# Side-chain recognition of YugN by an antibody Fv

The target was YugN, an uncharacterized protein from Bacillus subtilis.

Target sequence: MIPIPSAIDGQSFLLQELEQVMKPLGYVINGGWEYDHGYFDYKIDDRDGYLFLRIPVNAVQGSLDERGAAVRIGTPFMLRQVFQADVDDHAEGGPFQSLFNQFSEPERRDAEIDPAFLDIGASLVKELEDVLLH

Starting Fv, numbered sequentially along each chain: VH: QVQLVQSGAEVKKPGASVKVSCKGSGYIFKLRHIHWVRQAPGQRLEWIGEIQPFLGDAKYNQKFKGRVTLTVDISASTAYMELSSLRSEDTAVYYCARGGFPRFLDIWGQGTLVTVSS VL: DVVMTQSPLSLPVTPGEPASISCRSSQSLVDDLGYNLLNWYLQKPGQSPQLLIYGVSDRASGVPDRFSGSGSGTDFTLKISRVEAEDVGVYYCMQGVQLPFTFGQGTKVEIK

The two are predicted to dock like this:
């Protein structure tokens, strides 16, 4: 994953206000909406796995599913998730490997992000700064 | 405000080509896909294809692949759709629309009527 | 291609009364992330389509709260709680899950 520094990092909002601004821009609420943290995700590309801009949010008070919840934005980051189902399809070429460990490849995921996508990610964060911070 | 402004109406003969332009303003053009959708008289909307302006990456409805080409000029904030080997069945209003993930089309151009007649 | 089927195709209504439009898909509209990618558009007479509802139930900017969407999987509904004269036009559902993206036939809503 590759962090994208932003002035929105550490800023607080009502969750409802964030949804009203970010969903029309194409973000979806994703991840486990557990008691105190979640994500707004923008899918940048899906040709070879999924490339996301992910905006973490943490509850300041209450839980994320409560009306009137206040949240603080964390550091935006880019993430590529690459599934290794092709490795499992080639079992005749070598020993099987546990699937749950194959999804933990942060170094390879970061190295596979084309610089053009980094520019898009930074521009998306700039767009959020403009609409959230004025 | 966000706008998409398209080129004017075209009258073409069968076998010709048409190139429709779509100029975006009021947003960062490279950040959103441009989709192309057409509507023949009395018919439903039909998706033609999409392009991501910065990547130049286009995806097409296979019905039109081989006859349609989507391009962009980022410096002019303009997308283009070129449709070749025109037939009378291609008579329609052609729209550009801004979209992204999830694939909802939030801003539409005014439409460009393309008439194909002998 | 995913086939989108709307019902009814013609819907005459009296102002102030509710209206309901059904959209059914030939395949599930749930994407890899679990979201239903079903959108609604209104095309008023002589105008371009405009986004009404996205993601099944989210209203686009400036869309009045008399419009609501519901459903999941393959069955979706658009409701207008009290129809107004400005609501006339053709309503389309659209799926955004699988290429090519496809629209329903349209539902023409008319006053009377």
């Amino acid at each position: 994953m590759i962090p994208i520094p932003s002035a929105i990092d550490g800023q607080s909002f009502l969750l409802q206000e964030l949804e009203q601004v970010m969903k029309p821009l194409g973000y979806v609420i994703n991840g486990g909406w557990e008691y105190d943290h979640g994500y707004f995700d923008y899918k940048i590309d899906d040709r070879d796995g999924y490339l996301f801009l992910r905006i973490p949010v943490n509850a300041v008070q209450g839980s994320l599913d409560e009306r009137g919840a206040a949240v603080r934005i964390g550091t935006p980051f880019m993430l590529r998730q690459v599934f290794q189902a092709d490795v499992d399809d080639h079992a005749e070429g070598g020993p099987f490997q546990s699937l749950f460990n194959q999804f933990s490849e942060p170094e390879r995921r970061d190295a596979e992000i084309d610089p053009a996508f980094l520019d898009i990610g930074a521009s998306l964060v700039k767009e959020l700064e403009d609409v959230l911070l004025h | 405000q966000v706008q998409l402004v398209q080129s004017g109406a075209e009258v073409k003969k069968p076998g010709a080509s048409v190139k429709v332009s779509c100029k975006g303003s009021g947003y960062i053009f490279k950040l959103r896909h441009i989709h192309w959708v057409r509507q023949a008289p009395g018919q439903r909307l039909e998706w033609i294809g999409e392009i991501q302006p910065f990547l130049g990456d286009a995806k097409y409805n296979q019905k039109f692949k081989g006859r349609v080409t989507l391009t962009v000029d980022i410096s002019a904030s303009t997308a283009y759709m070129e449709l070749s080997s025109l037939r009378s069945e291609d008579t329609a209003v052609y729209y550009c629309a801004r979209g992204g993930f999830p694939r909802f089309l939030d801003i539409w151009g005014q439409g460009t009527l393309v008439t194909v007649s002998s | 291609d995913v086939v989108m089927t709307q019902s009814p195709l013609s819907l005459p209504v009296t102002p102030g009364e509710p209206a309901s439009i059904s959209c059914r898909s030939s395949q599930s509209l749930v994407d890899d992330l679990g979201y239903n990618l079903l959108n609604w558009y209104l095309q008023k007479p002589g105008q371009s389509p405009q986004l009404l509802i996205y993601g099944v139930s989210d209203r686009a900017s400036g869309v009045p709260d008399r419009f609501s969407g519901s459903g999941s999987g393959t069955d979706f509904t658009l409701k207008i709680s009290r129809v107004e004269a400005e609501d006339v036009g053709v309503y389309y559902c659209m799926q955004g899950v699988q290429l090519p993206f496809t629209f329903g036939q349209g539902t023409k809503v008319e006053i009377k």

All structures and outcomes described here were predicted by computation, and none was measured in an experiment.

## 1. Heavy-chain L31Y

Leu31 in CDR-H1 rested against Ser123, Leu124 and Glu127 on a target helix. With tyrosine in its place, the variant ranked far lower than its parent, the starting design. Tyr31 could not be placed reliably, so a poor fit for the larger ring remained only a plausible explanation.

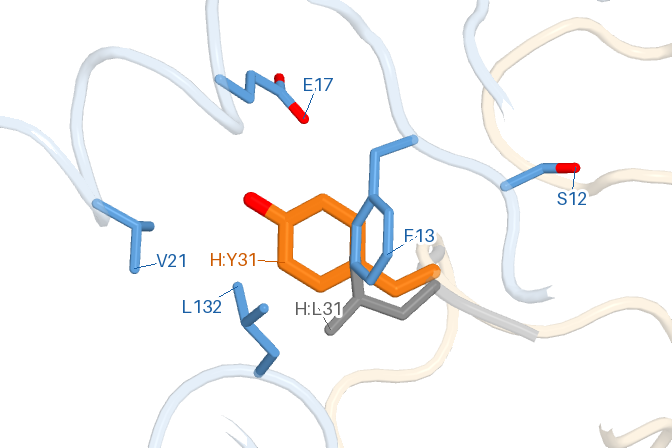
Heavy-chain L31Y with the parent overlaid on the new pose, showing the old side chain in gray, the new one in orange, and target Ser12, Phe13, Glu17, Val21 and Leu132 in blue. Dashes in these pictures mark polar contacts in a single prediction; the discussion ignores those that don't recur across predictions.

## 2. Heavy-chain K30R + light-chain Y35N

Lys30 in CDR-H1 formed a salt bridge with target Asp119 and a hydrogen bond to Ser123, while Tyr35 in CDR-L1 touched target Val28. Predicted affinity decreased, and the parent was kept. Arg30 preserved the lysine's interactions and added target Ile120, and Asn35 still met Val28. These contacts did not explain the decline or single out either mutation.

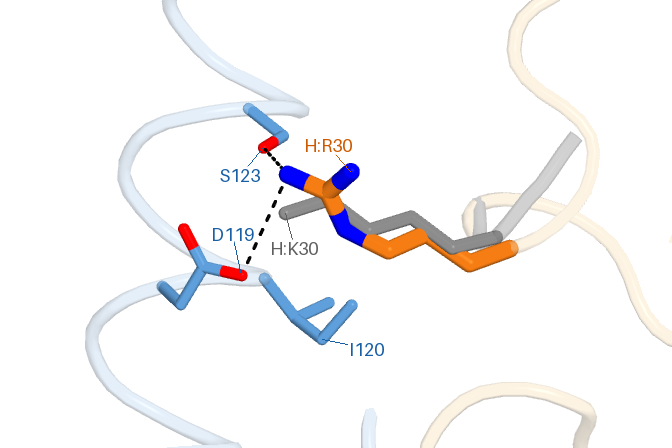
Heavy-chain K30R beside target Asp119, Ile120 and Ser123.

## 3. Heavy-chain F104W + light-chain L33F

Phe104 in CDR-H3 lay on target Pro24 and Gly26, and Leu33 in CDR-L1 on target Phe52. Enlarging both gave a variant inferior by the score. Trp104 exchanged Pro24 for target Val28, while Phe33 met a different target patch that included Tyr50, Val82 and Arg108. The salt bridge from heavy-chain Lys30 and the hydrogen bond from light-chain Asp32 to target Tyr50 disappeared, suggesting that the added bulk was accommodated at the expense of polar contacts.

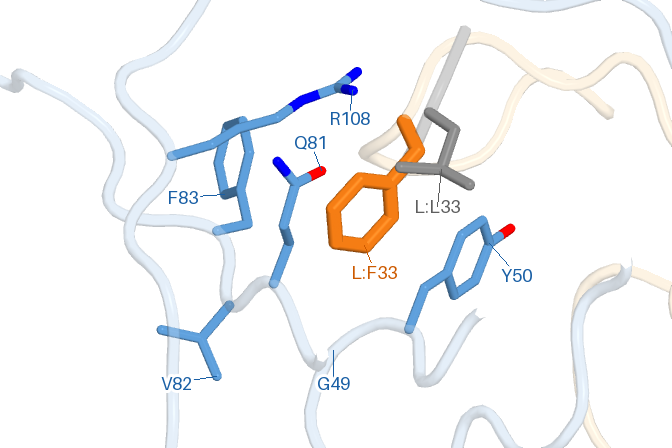
Light-chain L33F, with the parent overlaid on the new pose, among target Gly49, Tyr50, Gln81, Val82, Phe83 and Arg108.

## 4. Heavy-chain Q52R

Gln52 in CDR-H2 had no persistent partner on the target. The arginine variant ranked higher and became the parent. The pose shifted, and Arg52 formed a salt bridge with target Asp45 while lying against Arg47. Heavy-chain Arg103 also paired with target Asp46. Attraction to these acidic residues probably outweighed the repulsion between neighboring arginines.

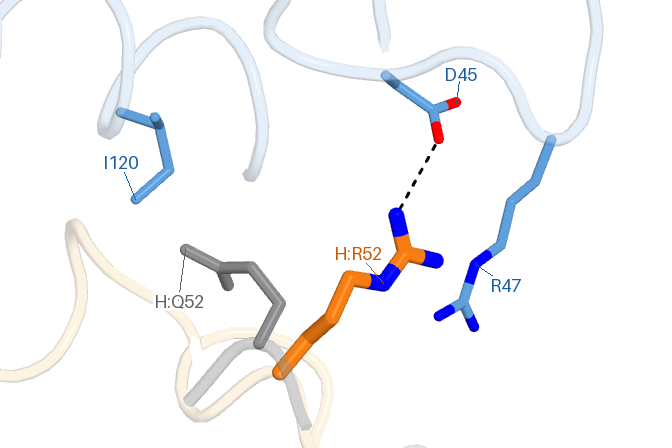
Heavy-chain Q52R with target Asp45, Arg47 and Ile120.

## 5. Light-chain Y35I

Tyr35, which contacted target Val28, was replaced by isoleucine. Predicted affinity was essentially unchanged, and the mutation was not retained. Ile35 only grazed target Val28 and Pro95, while light-chain Leu33 gained target Phe83. Either the tyrosine contributed little or new contacts made up for it.

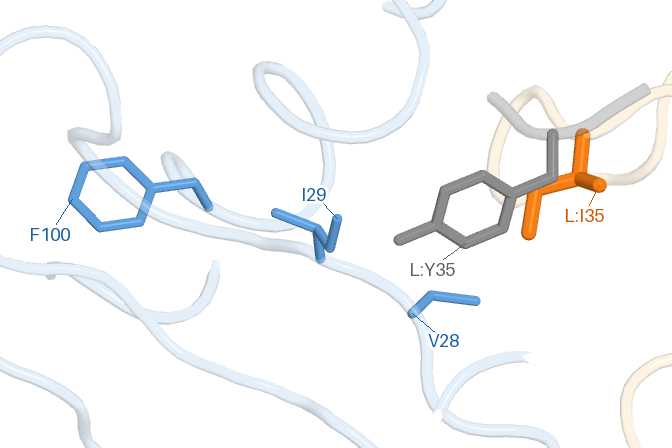
Light-chain Y35I near target Val28, Ile29 and Phe100.

## 6. Heavy-chain R32K

Arg32 in CDR-H1 formed a salt bridge with target Glu127 and a hydrogen bond to the backbone of Leu25. Lysine conserved the charge, and predicted affinity decreased sharply. In a shifted pose, Lys32 lay against target Tyr42 and made neither interaction, and heavy-chain Leu31 lost target Ser123 and Glu127. The reach and hydrogen-bonding geometry of the guanidinium group appeared to help seat the loop on the helix.

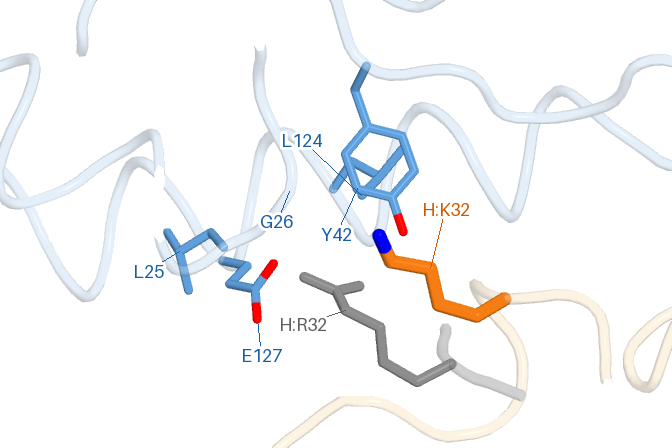
Heavy-chain R32K among target Leu25, Gly26, Tyr42, Leu124 and Glu127.

## 7. Heavy-chain I28Q

Ile28 in CDR-H1, in marginal contact with target Ser123, was changed to glutamine. The result was far inferior by the score, and the parent stood. No dependable pose emerged for Gln28, and the slight original contact did not account for so large a loss.

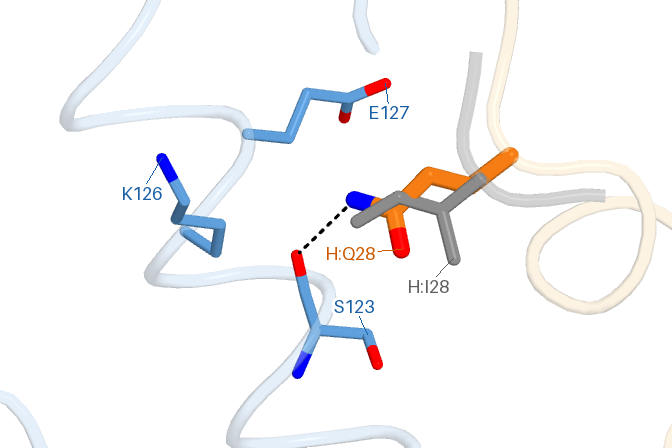
Heavy-chain I28Q with target Ser123, Lys126 and Glu127.

## 8. Light-chain V56A

Val56 in CDR-L2 made no stable contact with the target. Shortened to alanine, it gave a variant that ranked level with the parent and was set aside. Ala56 was likewise unengaged, which probably explained the tolerance, although some CDR-H3 contacts rearranged.

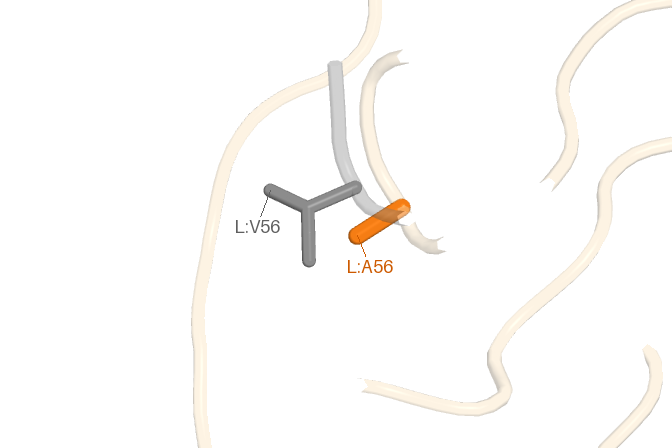
Light-chain V56A, with no target residue near enough to be shown.

## 9. Heavy-chain G100P + light-chain L37Q

Neither Gly100 in CDR-H3 nor Leu37 in CDR-L1 steadily touched the target. Predicted affinity increased, and both mutations were carried forward. Pro100 settled against target Leu25, Gly26 and Tyr42, whereas Gln37 remained without a partner. The adjacent heavy-chain Phe101 gained a backbone hydrogen bond to target Tyr42 and contacts with Ile44 and Asp45, although heavy-chain Arg103 lost its salt bridge.

Proline may have supplied nonpolar surface while restricting the loop to a suitable shape. Neither mutation was tested alone, however, so the gain belonged to the pair.

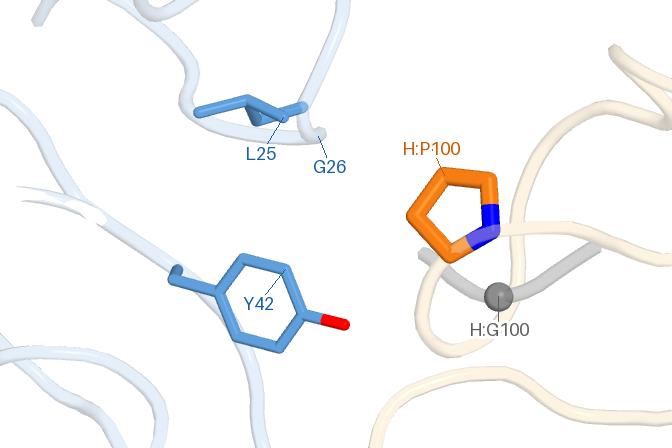
Heavy-chain G100P beside target Leu25, Gly26 and Tyr42.

## 10. Heavy-chain R32F + P100V

In the parent, Arg32 paired with target Glu127, and Pro100 covered target Leu25, Gly26 and Tyr42. The double variant ranked lower. As the pose moved, Phe32 merely brushed Glu127 and Val100 kept only Leu25. Loss of the salt bridge and reduced packing could each have contributed.

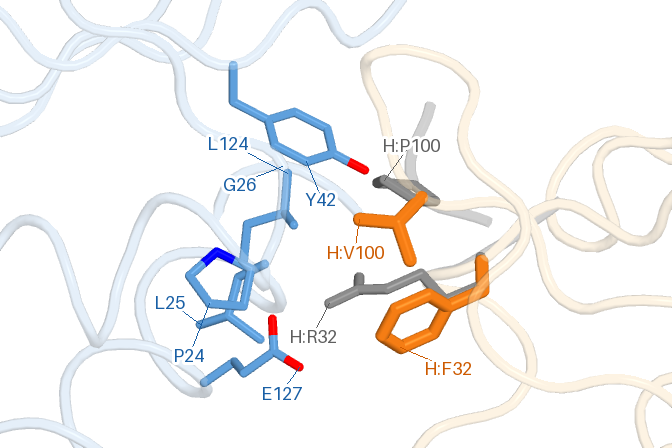
Heavy-chain R32F + P100V with target Pro24, Leu25, Gly26, Tyr42, Leu124 and Glu127.

## 11. Light-chain L33F

Leu33, now touching target Tyr50, Phe52 and Leu99, was changed to phenylalanine on its own. Variant and parent were comparable by the score, so leucine stayed. Phe33 met target Lys43, Tyr50 and Phe52, suggesting that this aromatic patch accepted either hydrophobic side chain. The result cast suspicion on heavy-chain F104W in variant 3, though the parents differed.

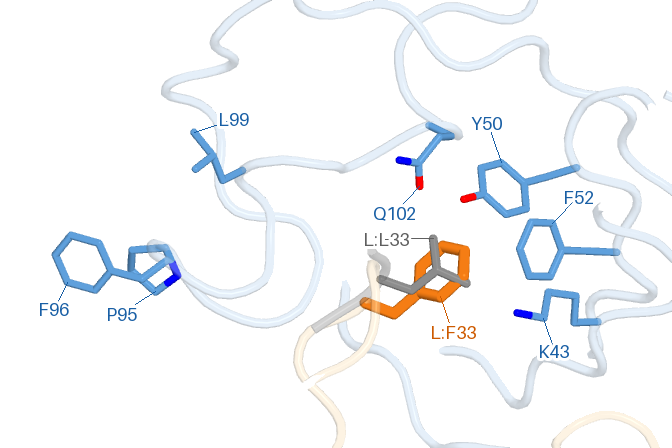
Light-chain L33F among target residues including Lys43, Tyr50, Phe52 and Leu99.

## 12. Heavy-chain L31I + A58D

Leu31 sat against target Ile120, Ser123, Leu124 and Glu127, while Ala58 in CDR-H2 scarcely reached target Arg47. The mutations left predicted affinity about the same and were not adopted. Ile31 held the helix contacts except Ile120, and heavy-chain Ile28 gained contacts on that helix. Asp58 formed no salt bridge with Arg47. An isomer of leucine seemed adequate, and the added charge apparently lay too far out to help.

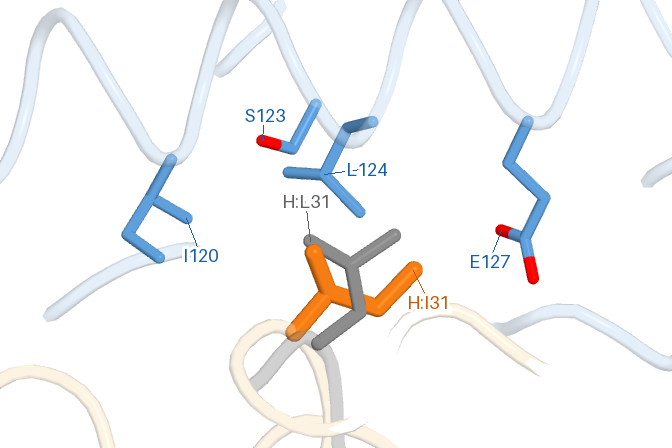
Heavy-chain L31I beside target Ile120, Ser123, Leu124 and Glu127.

## 13. Heavy-chain L31A

Leu31, on the same helical patch, was cut back to alanine. This variant probably ranked lower, though the difference was uncertain, and the parent remained. Ala31 made only glancing contact with target Tyr42, Ile120 and Leu124. A methyl group was presumably too small to cover the surface that leucine or isoleucine occupied.

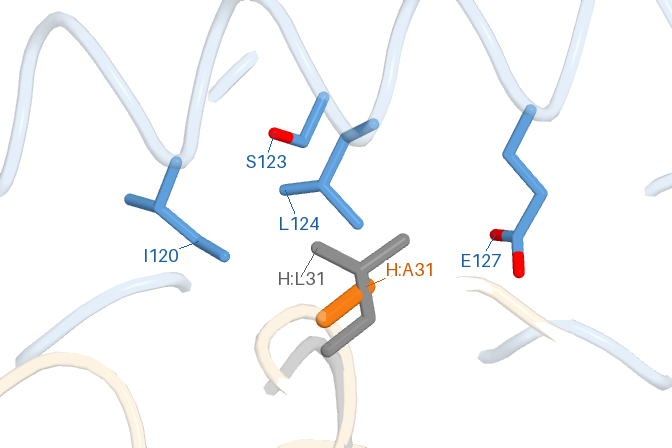
Heavy-chain L31A with target Ile120, Ser123, Leu124 and Glu127.

## 14. Heavy-chain F101W

Phe101 in CDR-H3 lay along a target strand at Lys43, Ile44 and Asp45, its backbone hydrogen-bonded to target Tyr42. Tryptophan proved superior by the score and entered the parent. Trp101 kept that backbone bond, contacted target Val28, Tyr42 and Lys43, and added a hydrogen bond to the backbone of target Gly26. Heavy-chain Arg52 also bonded to the backbone of target Ile44. The indole probably suited this site because it combined a broad aromatic face with an NH donor, which phenylalanine's ring lacks.

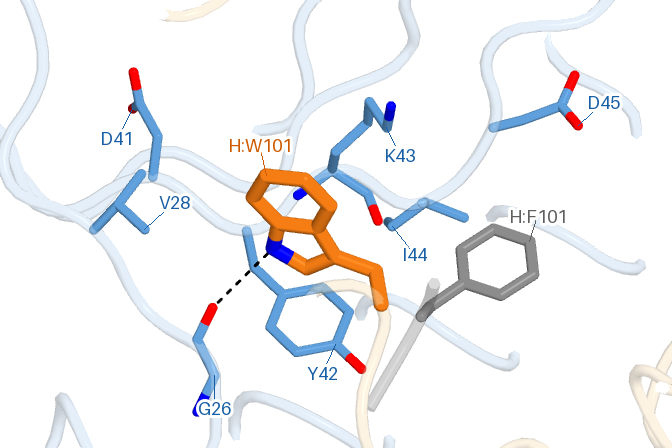
Heavy-chain F101W with target Gly26, Val28 and the strand from Asp41 to Asp45.

## 15. Heavy-chain R32K

Arg32, still paired with target Glu127, was changed to lysine in the new parent. The variant ranked lower. This time Lys32 maintained the salt bridge, but heavy-chain Arg52 lost its bond to target Ile44 and heavy-chain Trp101 lost target Val28. Charge alone thus seemed insufficient, and arginine's geometry may have helped align the wider interface.

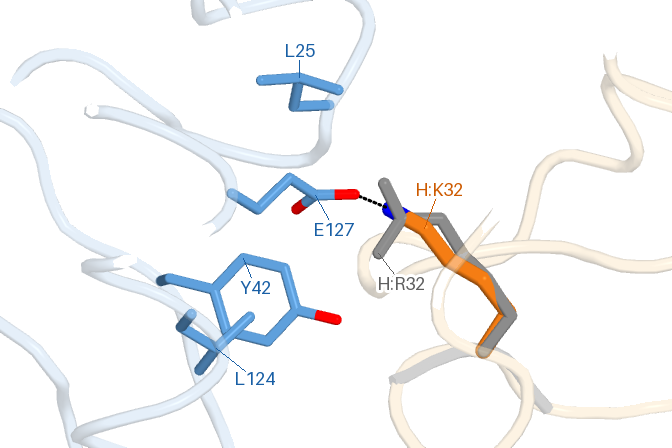
Heavy-chain R32K near target Leu25, Tyr42, Leu124 and Glu127.

## 16. Heavy-chain W101Y

Trp101 linked the backbone of target Gly26 with the surface formed by Val28, Tyr42 and Lys43. With tyrosine, predicted affinity decreased, and tryptophan was retained. Tyr101 kept the backbone bond to Tyr42 and the contact with Lys43, but left Gly26 and Val28 for target Asp45 and Asp46. Its hydrogen bond to Asp46 apparently did not compensate for the indole's fit.

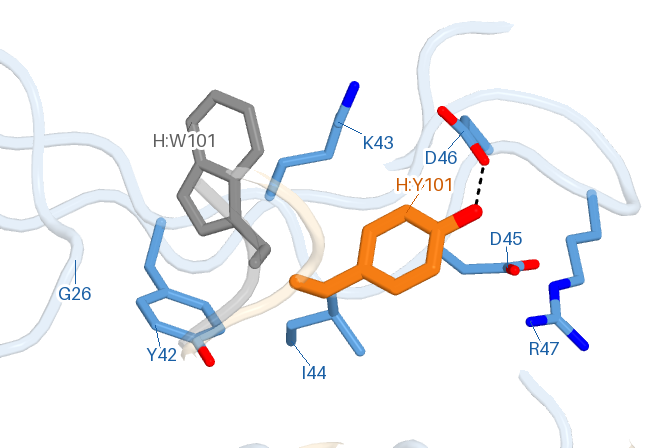
Heavy-chain W101Y with target Gly26 and the segment from Tyr42 to Arg47.

## 17. Heavy-chain L31A + R32H

These mutations replaced Leu31, which lay on the target helix between Ile120 and Glu127, and Arg32, which paired with Glu127. The variant was greatly inferior by the score. Ala31 only skimmed the helix, His32 offered Glu127 a hydrogen bond in place of the salt bridge, and heavy-chain Lys30 lost its bond to target Ser123. Weakening adjacent nonpolar and ionic contacts probably loosened CDR-H1, though each mutation's share was unresolved.

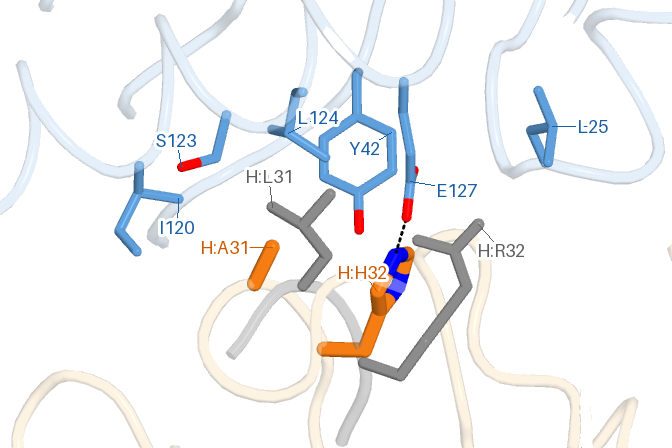
Heavy-chain L31A + R32H among target Leu25, Tyr42, Ile120, Ser123, Leu124 and Glu127.

## 18. Heavy-chain P102Q

Pro102 in CDR-H3, resting on target Gly26, was replaced by glutamine. The ranking hardly moved, and proline was kept. Gln102 hydrogen-bonded to the Gly26 backbone, but heavy-chain Trp101 lost its backbone bond to target Tyr42 and heavy-chain Phe104 lost Gly26. Gains and losses appeared to cancel.

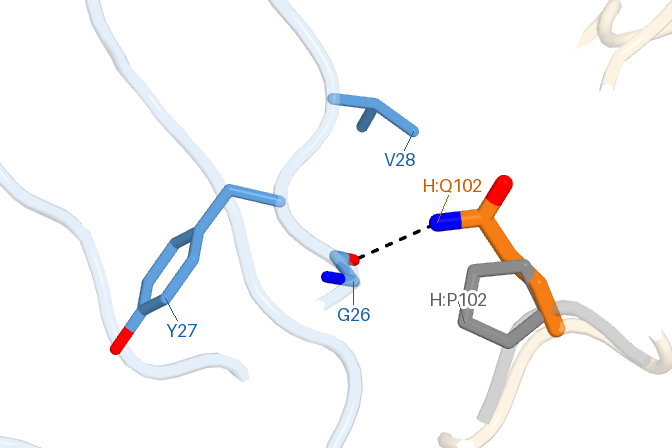
Heavy-chain P102Q beside target Gly26, Tyr27 and Val28.

## The resulting design and the preferences of YugN

The best design was variant 14, carrying heavy-chain Q52R + G100P + F101W and light-chain L37Q. It ranked far higher than the starting Fv, and its interface was predicted with confidence.

Final sequence: VH: QVQLVQSGAEVKKPGASVKVSCKGSGYIFKLRHIHWVRQAPGQRLEWIGEIRPFLGDAKYNQKFKGRVTLTVDISASTAYMELSSLRSEDTAVYYCARGPWPRFLDIWGQGTLVTVSS VL: DVVMTQSPLSLPVTPGEPASISCRSSQSLVDDLGYNQLNWYLQKPGQSPQLLIYGVSDRASGVPDRFSGSGSGTDFTLKISRVEAEDVGVYYCMQGVQLPFTFGQGTKVEIK

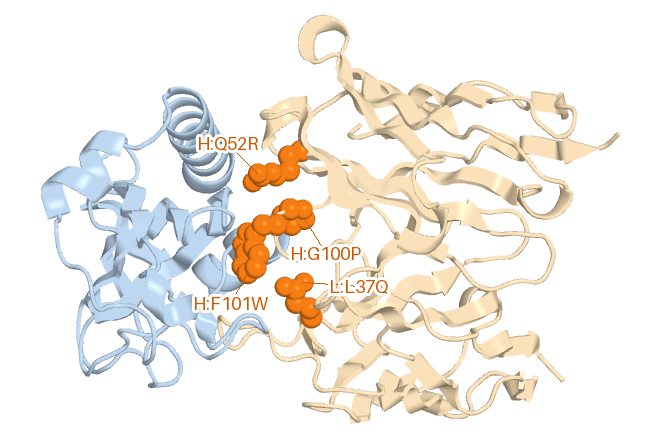
The whole final complex, with the target in pale blue, the binder in pale orange and the side chains that differ from the start as orange spheres.

Along the target helix from Phe117 to Glu127, the predictions favored a medium-sized aliphatic residue at heavy-chain position 31 and arginine at 32, opposite target Glu127. Heavy-chain Lys30 paired with target Asp119, and heavy-chain Phe54 and Leu55 covered target Phe117, although these last two were never varied.

Between target Leu25 and the Tyr42 strand, the preferred arrangement was tryptophan at heavy-chain position 101, providing aromatic surface and a donor to target Gly26. Beside it sat heavy-chain Pro100, whose benefit was seen only together with light-chain Gln37. Target Asp45 favored arginine at heavy-chain position 52 despite the nearby positive charge. The light chain was more permissive, accepting phenylalanine at 33, isoleucine at 35 and alanine at 56 without gain.

In the heavy chain, the predictions argued against tyrosine and probably alanine at 31, glutamine at 28, tyrosine at 101, and replacing Arg32, even with lysine. They favored side chains that matched this surface in size and hydrogen-bonding geometry as well as in charge.